A phenylalanine stands between a proline and a cysteine in a loop of the target, a YHS domain-containing protein from Dinghuibacter. The loop continues through glycine, methionine and another proline, making a largely nonpolar stretch with backbone groups that could accept or donate hydrogen bonds. The binder is a nanobody of 118 residues.

The target sequence, which may be one domain of the protein, is: MKQLLTAGALVLMLASCFTPDKQPVATPSSNNMDTVKTYAVSLLDNTKDPFCGMPAGAGMTDTIHLNGKVIGFCSKECKEGFLKDPKGHPVTYK

The starting nanobody is: QVQLVESGGGLVQAGGSLRLSCAASGSISSDYSVGWYRQAPGKQRDFLAVILPSGSTLYADSVKGRFTISRDNAKNTAYLQMNSLKVEDTAVYYCAAGNPREDGSYYWGQGTQVTVSS

This is the structural model for those sequences.
Amino acid sequence: MKQLLTAGALVLMLASCFTPDKQPVATPSSNNMDTVKTYAVSLLDNTKDPFCGMPAGAGMTDTIHLNGKVIGFCSKECKEGFLKDPKGHPVTYK
Amino acid sequence: QVQLVESGGGLVQAGGSLRLSCAASGSISSDYSVGWYRQAPGKQRDFLAVILPSGSTLYADSVKGRFTISRDNAKNTAYLQMNSLKVEDTAVYYCAAGNPREDGSYYWGQGTQVTVSS
Repeated sequence: MKQLLTAGALVLMLASCFTPDKQPVATPSSNNMDTVKTYAVSLLDNTKDPFCGMPAGAGMTDTIHLNGKVIGFCSKECKEGFLKDPKGHPVTYK
Repeated sequence: QVQLVESGGGLVQAGGSLRLSCAASGSISSDYSVGWYRQAPGKQRDFLAVILPSGSTLYADSVKGRFTISRDNAKNTAYLQMNSLKVEDTAVYYCAAGNPREDGSYYWGQGTQVTVSS
């Protein structure tokens, strides 16, 4: 009754905690990723569309993943314009 | 404070035209981007068009060729010219202006109803 605390629980808990169980962000993959829906502002790493300057809360309909960040755009045209010259349109991160 | 007021909505027959106005109080001069959005009953808000401080314009594919955004900086007003209207264009239309400051300030109008009848 006294040996339970020294060997089994502590070692097993550490071994279980070493396993990274982070799953990818569960993004809805239904038809809402097209042009009809906007992304929740909490999913975006930028505060405004880097091409047009509209704030993220105005409604971002497109994204890219860049260097581990999710960048929102108000339209696909803004995303395309940004991708033609990313250095000319600096991103403002949160 | 800046307030945006949309006007020009109403009832129109399919194939017709409407011109929406977004009048601003205060200084949303040429430094702001101005955009138009709409929301139909039971749907998410839909992006339509934006006009940048440079005067460049961008449109959603669903309205390209039918809708034209413009602005008159002297009147502090942006416009959305809507031609070849369809029943599917029935929605509340909102304008929005992005503050050039990085604190995320922006302004929305209260919306104007556009109803397109067949």

All structures and outcomes here are computed, so they predict binding and do not measure it. Residues are numbered sequentially along each chain, without an antibody numbering scheme.

In the starting model, the binder's Ser33 in CDR1 hydrogen-bonds to the backbone of target Cys52. Framework Phe47 rests against target Ser75, Leu58 in CDR2 against target Phe51, and Tyr106 in CDR3 against target Pro55. This design is the first reference. Every substitution is in the binder, and each variant is built on and compared with the reference, meaning the best design up to that point.

Ser105Tyr, in CDR3, is predicted to be tolerated, with no clear gain or loss. The serine only grazes target Pro55, and the tyrosine finds no lasting partner. The nanobody shifts, bringing the backbone of its Asp61 into a hydrogen bond with target Glu77 and its Ala96 against target Met54, but these contacts yield no net benefit. The reference keeps Ser105.

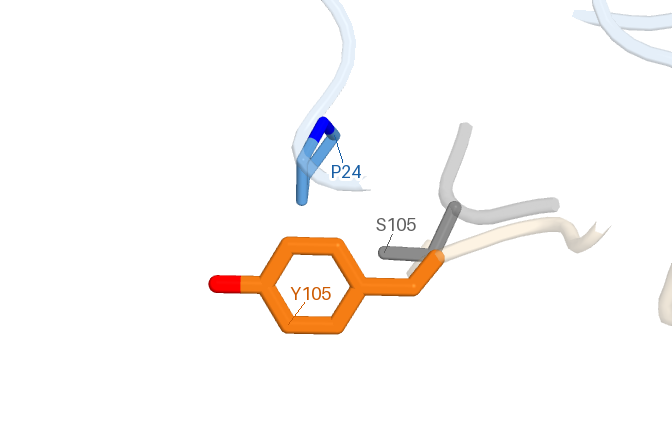
Ser105Tyr is shown with target Pro24, the old binder overlaid on the new pose, with the old side chain gray, the new one orange and target residues blue, as in all the close-ups. Dashes in these pictures mark polar contacts in a single prediction; only those that persist from model to model count as bonds in the text.

Gly98Asp with Tyr106Gly, both in CDR3, is predicted to be severely damaging. Gly98 has no stable contact to lose, whereas Tyr106 covers target Pro55, and the variant cannot be placed reliably on the target. Removing a ring and adding a charge near a nonpolar loop could each be costly, but their effects cannot be separated here. Neither is kept.

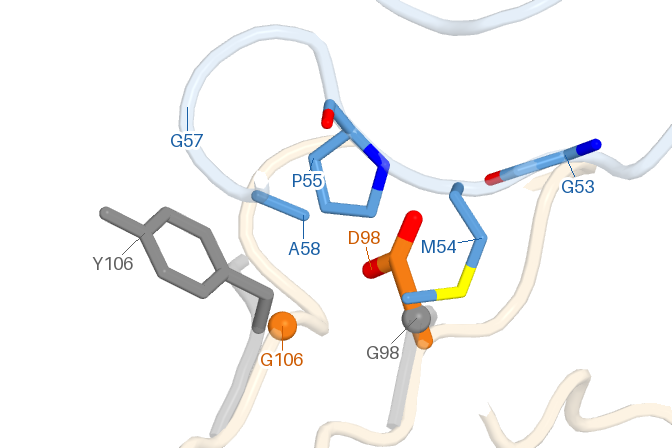
Tyr106Gly and Gly98Asp are overlaid on the earlier pose beside target Gly53, Met54, Pro55, Gly57 and Ala58.

For Ser33Leu in CDR1 together with Ser105Leu in CDR3, the prediction is damaging. Leucine has no hydroxyl to reproduce the bond from Ser33 to the target's Cys52 backbone, while Ser105 has only its faint contact with target Pro55 to give up. The lost hydrogen bond is a plausible cause, although the variant's position is too uncertain to show what either leucine does. Both serines stay.

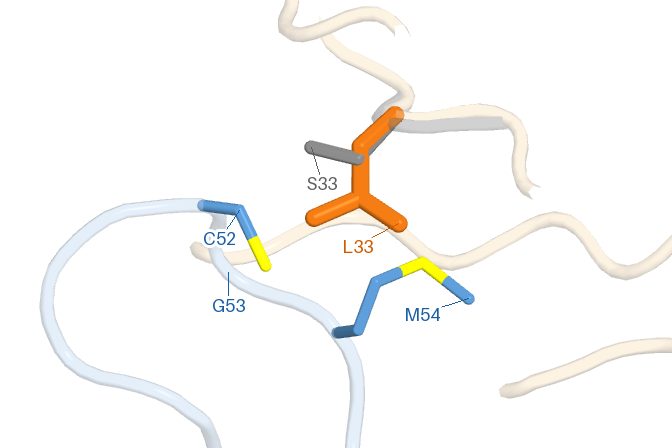
Ser33Leu is overlaid on the earlier pose near target Cys52, Gly53 and Met54.

Pairing Ser33Asp with Tyr106Pro is predicted to be highly damaging. The substitutions alter the binder's partners for both target Cys52 and Pro55, and no dependable binding mode emerges. Aspartate cannot normally donate a side-chain hydrogen bond as serine does, and proline removes the aromatic ring while constraining the CDR3 backbone. Either could contribute, and the reference is unchanged.

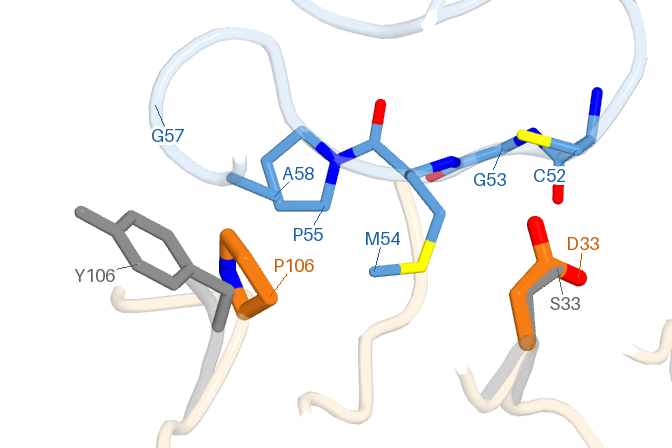
Tyr106Pro and Ser33Asp are overlaid on the earlier pose along the target stretch from Cys52 to Ala58.

On its own, Ser33Pro is predicted to be damaging. The serine's hydrogen bond to target Cys52 gives way to a model with no well-defined placement. All the replacements tried here lack the hydroxyl, which suggests that the starting pose relies on it, though proline may also distort CDR1. Ser33 is retained.

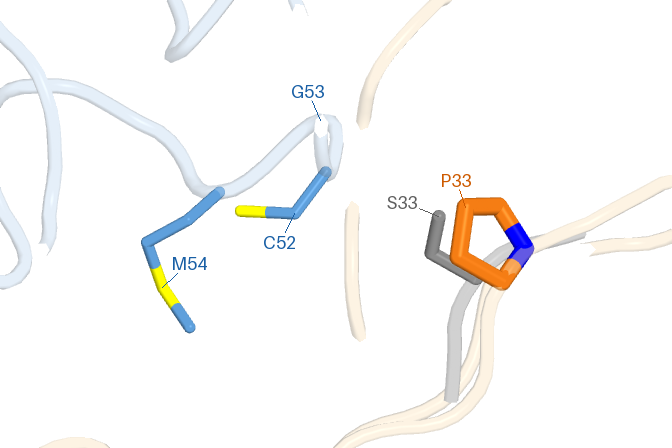
Ser33Pro is shown with target Cys52, Gly53 and Met54.

Leu58Lys, in CDR2, is predicted to be advantageous. Leucine offers only nonpolar contact with target Phe51. Lysine preserves that contact, hydrogen-bonds to the Phe51 backbone, and reaches target His89, which it both lies against and hydrogen-bonds to. The likely advantage is its combination of a long hydrocarbon stem and a polar tip.

The pose also moves, engaging more of the binder's framework: Arg45 hydrogen-bonds to the backbone of target Cys74, Asp46 meets target Glu77, and Phe47 meets target Cys52. This variant becomes the reference.

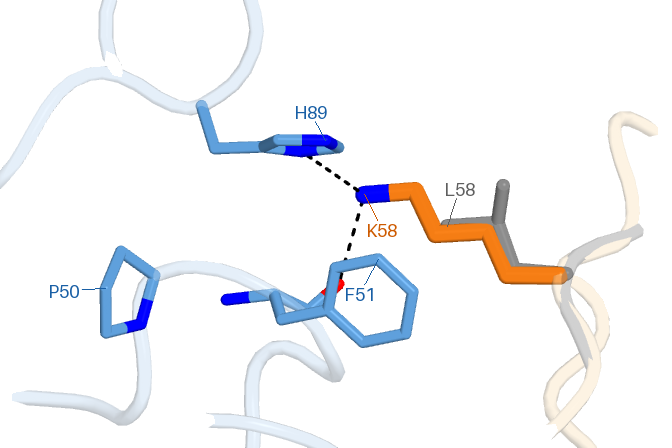
Leu58Lys is shown with target Pro50, Phe51 and His89, the old binder overlaid on the new pose.

With Lys58 in place, Tyr106Trp is predicted to be strongly advantageous. In the current reference, the tyrosine lies along target Pro55, Gly57 and Ala58 and hydrogen-bonds to the Gly57 backbone. Tryptophan gives up Gly57, holds on to Pro55 and Ala58, and adds target Met54. The pose shifts again, and the binder's Arg45 also comes against Met54. Covering the methionine's nonpolar side chain appears to be worth more than the lost hydrogen bond. Trp106 is carried forward.

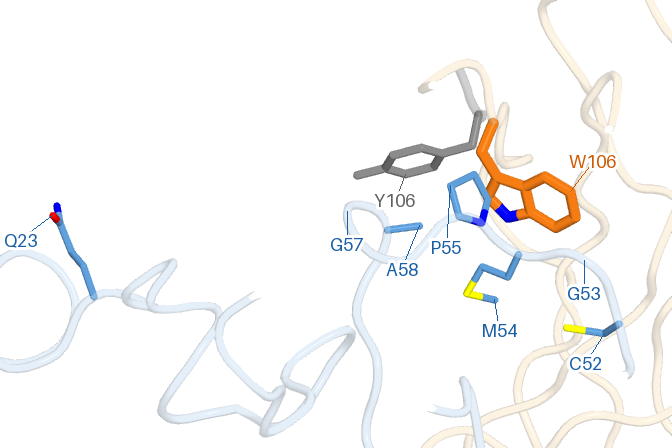
Tyr106Trp is shown with target residues including Met54, Pro55, Gly57 and Ala58.

Tyr59Ile in CDR2, combined with Pro100Leu in CDR3, is predicted to be damaging. Binder residue 59 merely brushes target Phe51 before and after. At position 100, a marginal contact with target Lys48 is exchanged for packing against target Gly53. These contacts do not explain the decline, and both substitutions are dropped.

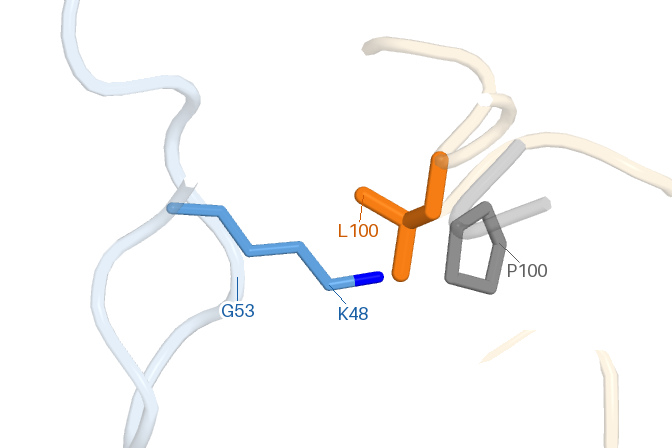
Pro100Leu is shown with target Lys48 and Gly53.

Together, Gly98Phe and Trp106Ile are predicted to be advantageous. Where glycine makes no steady contact, the phenylalanine ring spreads across target Cys52, Gly53, Met54 and Pro55. Isoleucine, though smaller than tryptophan, still reaches target Met54, Pro55 and Ala58. The added nonpolar coverage is an attractive explanation, but this comparison cannot assign the gain to either substitution. Both join Lys58 in the new reference.

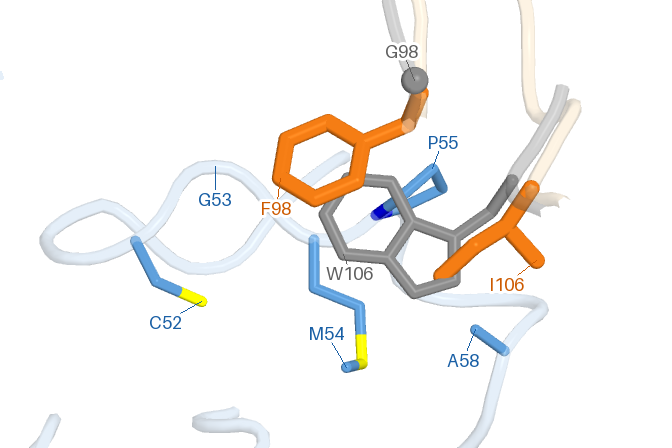
Trp106Ile and Gly98Phe are shown with target Cys52, Gly53, Met54, Pro55 and Ala58.

The prediction for Phe98Ser is that it is severely damaging. Serine still touches target Met54 and Pro55 but falls short of Cys52 and Gly53, and a new contact between the binder's Tyr37 and target Cys74 does not compensate. This single substitution shows that the current model depends on Phe98, probably because a broad ring covers the loop better than a small polar group can. Phe98 stays.

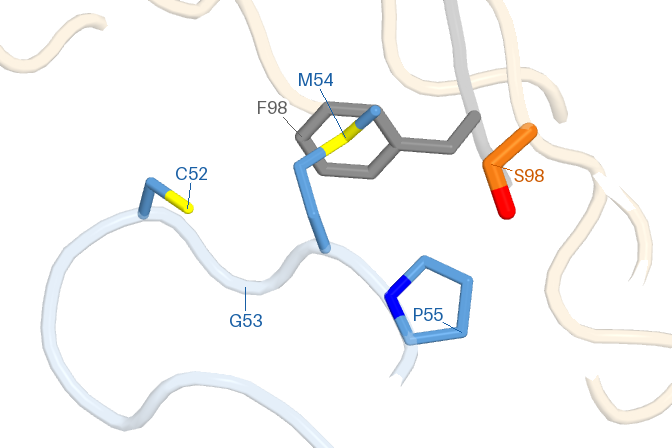
Phe98Ser is shown with target Cys52, Gly53, Met54 and Pro55.

Lys58Thr with Gly104Leu, the latter in CDR3, is predicted to be highly damaging. Threonine remains against target Phe51 but loses the bond to its backbone and all contact with target His89. Leucine at 104, like glycine, only skims target Pro55. Elsewhere, the binder's Phe47 parts from target Glu77 and its Phe98 from target Cys52. The contacts point toward position 58, although the pair alone cannot establish that, and neither substitution is adopted.

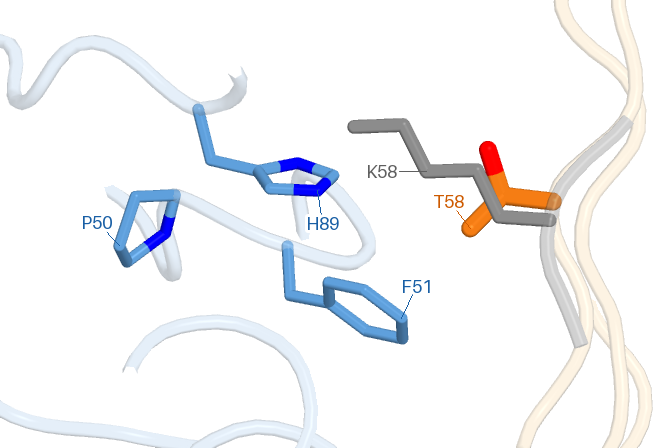
Lys58Thr is shown with target Pro50, Phe51 and His89.

Ile106Val is predicted to be tolerated, leaving the design about level with the reference. The shorter side chain keeps target Pro55 and Ala58 but loses target Met54, as does the binder's Arg45. Given the earlier gain with tryptophan, this may mean that Phe98 now covers Met54 well enough to relax the demand on position 106. The reference keeps Ile106.

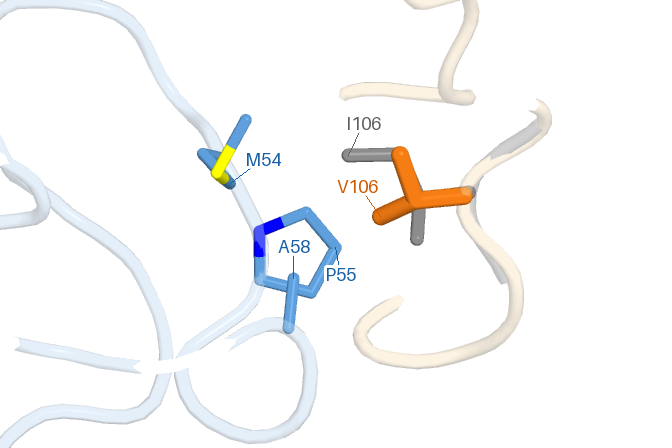
Ile106Val is shown with target Met54, Pro55 and Ala58.

When Phe98Val accompanies Gly104Glu, the result is predicted to be damaging. Of the target stretch from Cys52 to Pro55 that phenylalanine covers, valine retains only Pro55. Glutamate at 104 stays as marginal to Pro55 as glycine, and a new salt bridge between the binder's Asp46 and target Lys76 does not rescue the variant. As with serine, a smaller residue at 98 seems to leave too much of the loop uncovered, though the glutamate may share responsibility. Neither is kept.

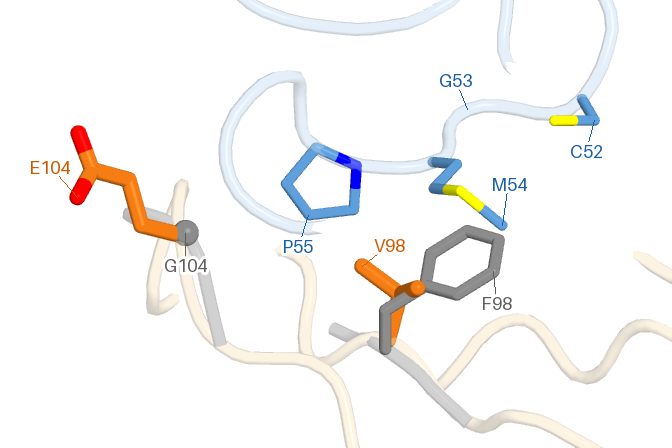
Phe98Val and Gly104Glu are shown with target Cys52, Gly53, Met54 and Pro55.

Lys58Thr by itself is predicted to be severely damaging. Contact with target Phe51 again survives, while the hydrogen bonds to its backbone and to target His89 disappear. This substitution is therefore enough for a large loss without Gly104Leu. Threonine can form hydrogen bonds but is presumably too short to reach these partners, and Lys58 remains.

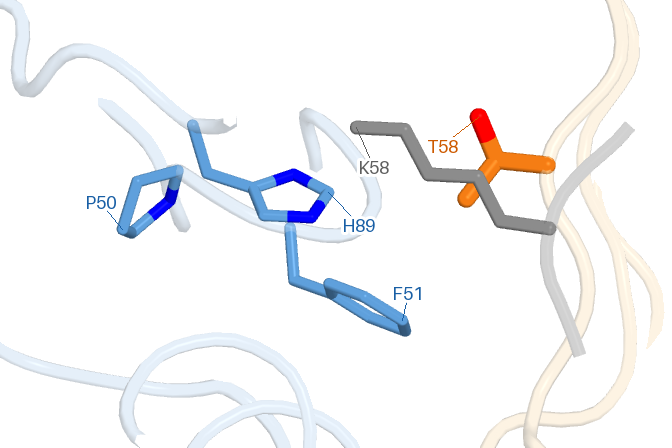
Lys58Thr is shown with target Pro50, Phe51 and His89.

Lys58His is predicted to be strongly damaging. Histidine touches target Phe51 but makes neither of the lysine's hydrogen bonds and does not reach target His89. Its ring is shorter, stiffer and usually uncharged. Taken with leucine and threonine, it suggests that contact with Phe51 is not enough, and that this position needs a donor on a long, flexible arm. The reference is unchanged.

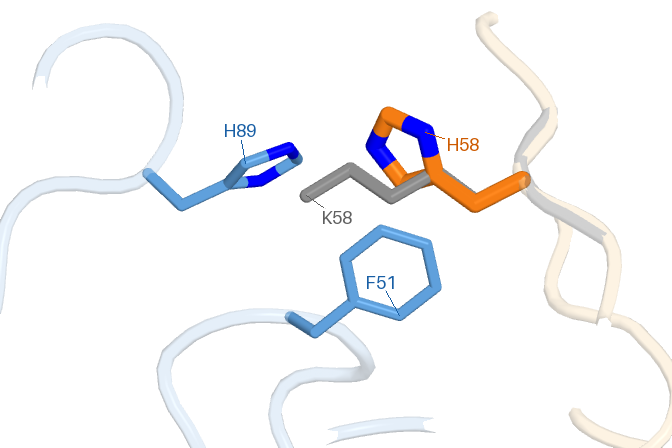
Lys58His is shown with target Phe51 and His89, the old binder overlaid on the new pose.

Gly104Ala is predicted to be tolerated, making no appreciable difference. Both residues sit at the fringe of target Pro55, so the added methyl group apparently has little to gain or disturb. Gly104 is retained.

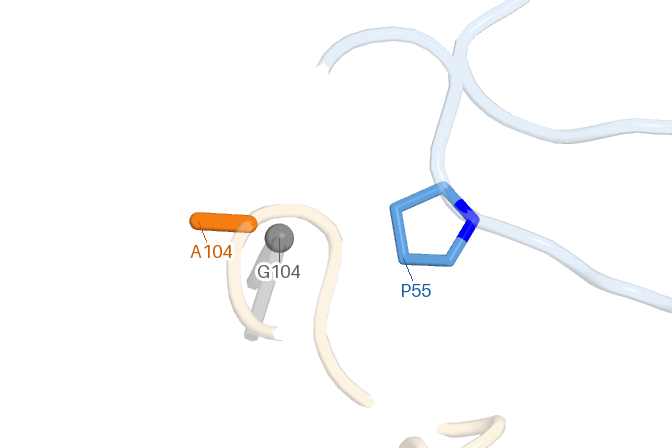
Gly104Ala is shown with target Pro55.

The best design overall carries Leu58Lys, Gly98Phe and Tyr106Ile. It is predicted to bind far better than the starting nanobody, and its interface is modelled with confidence.

Its sequence is: QVQLVESGGGLVQAGGSLRLSCAASGSISSDYSVGWYRQAPGKQRDFLAVILPSGSTKYADSVKGRFTISRDNAKNTAYLQMNSLKVEDTAVYYCAAFNPREDGSIYWGQGTQVTVSS

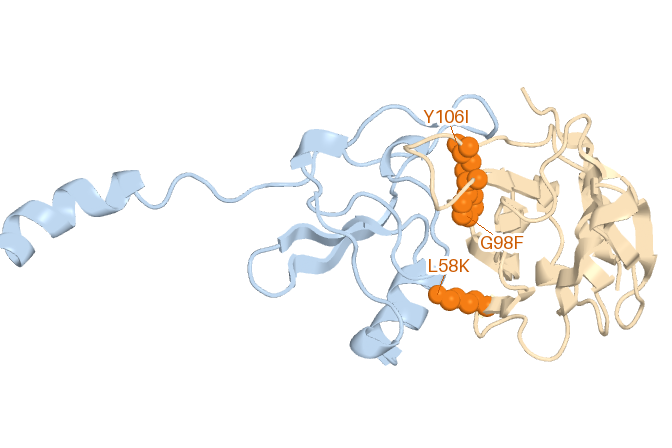
The whole final complex is shown with the target pale blue, the binder pale orange and the side chains that differ from the start as orange spheres.

Much of this interface comes from the binder's framework. Tyr37, Arg45 and Trp108 gather around target Met54, while Arg45, Tyr94 and Trp108 contact target Met33. Phe47 lies against target Phe51, Cys52, Glu77 and Cys78. The binder's Arg45 also hydrogen-bonds to the backbones of target Gly59 and Cys74, and its Asp61 forms a salt bridge with target Lys84. One possible weakness is the binder's Asp46, which sits near the like charge of target Glu77. None of these framework positions is varied, so their individual importance is unknown. The binder's Ser33, which seems to support the starting pose, is no longer among the main contacts.

For this target, the predictions favor broad nonpolar coverage of the loop from Phe51 to Pro55, with a polar anchor beside it. Binder position 58 does best with lysine, long enough to lie against target Phe51 and hydrogen-bond to both its backbone and His89. Position 98 does best with a large aromatic side chain, here phenylalanine, spanning target Cys52 to Pro55. Position 106 suits a hydrophobic residue against target Pro55 and Ala58, and with Phe98 present, isoleucine and valine serve about equally. The changes tried at 104 and 105 offer no gain. The predictions argue against shorter side chains at 58 even when they are polar, against small ones at 98, and, more tentatively because they appear only in paired substitutions, against glycine or proline at 106.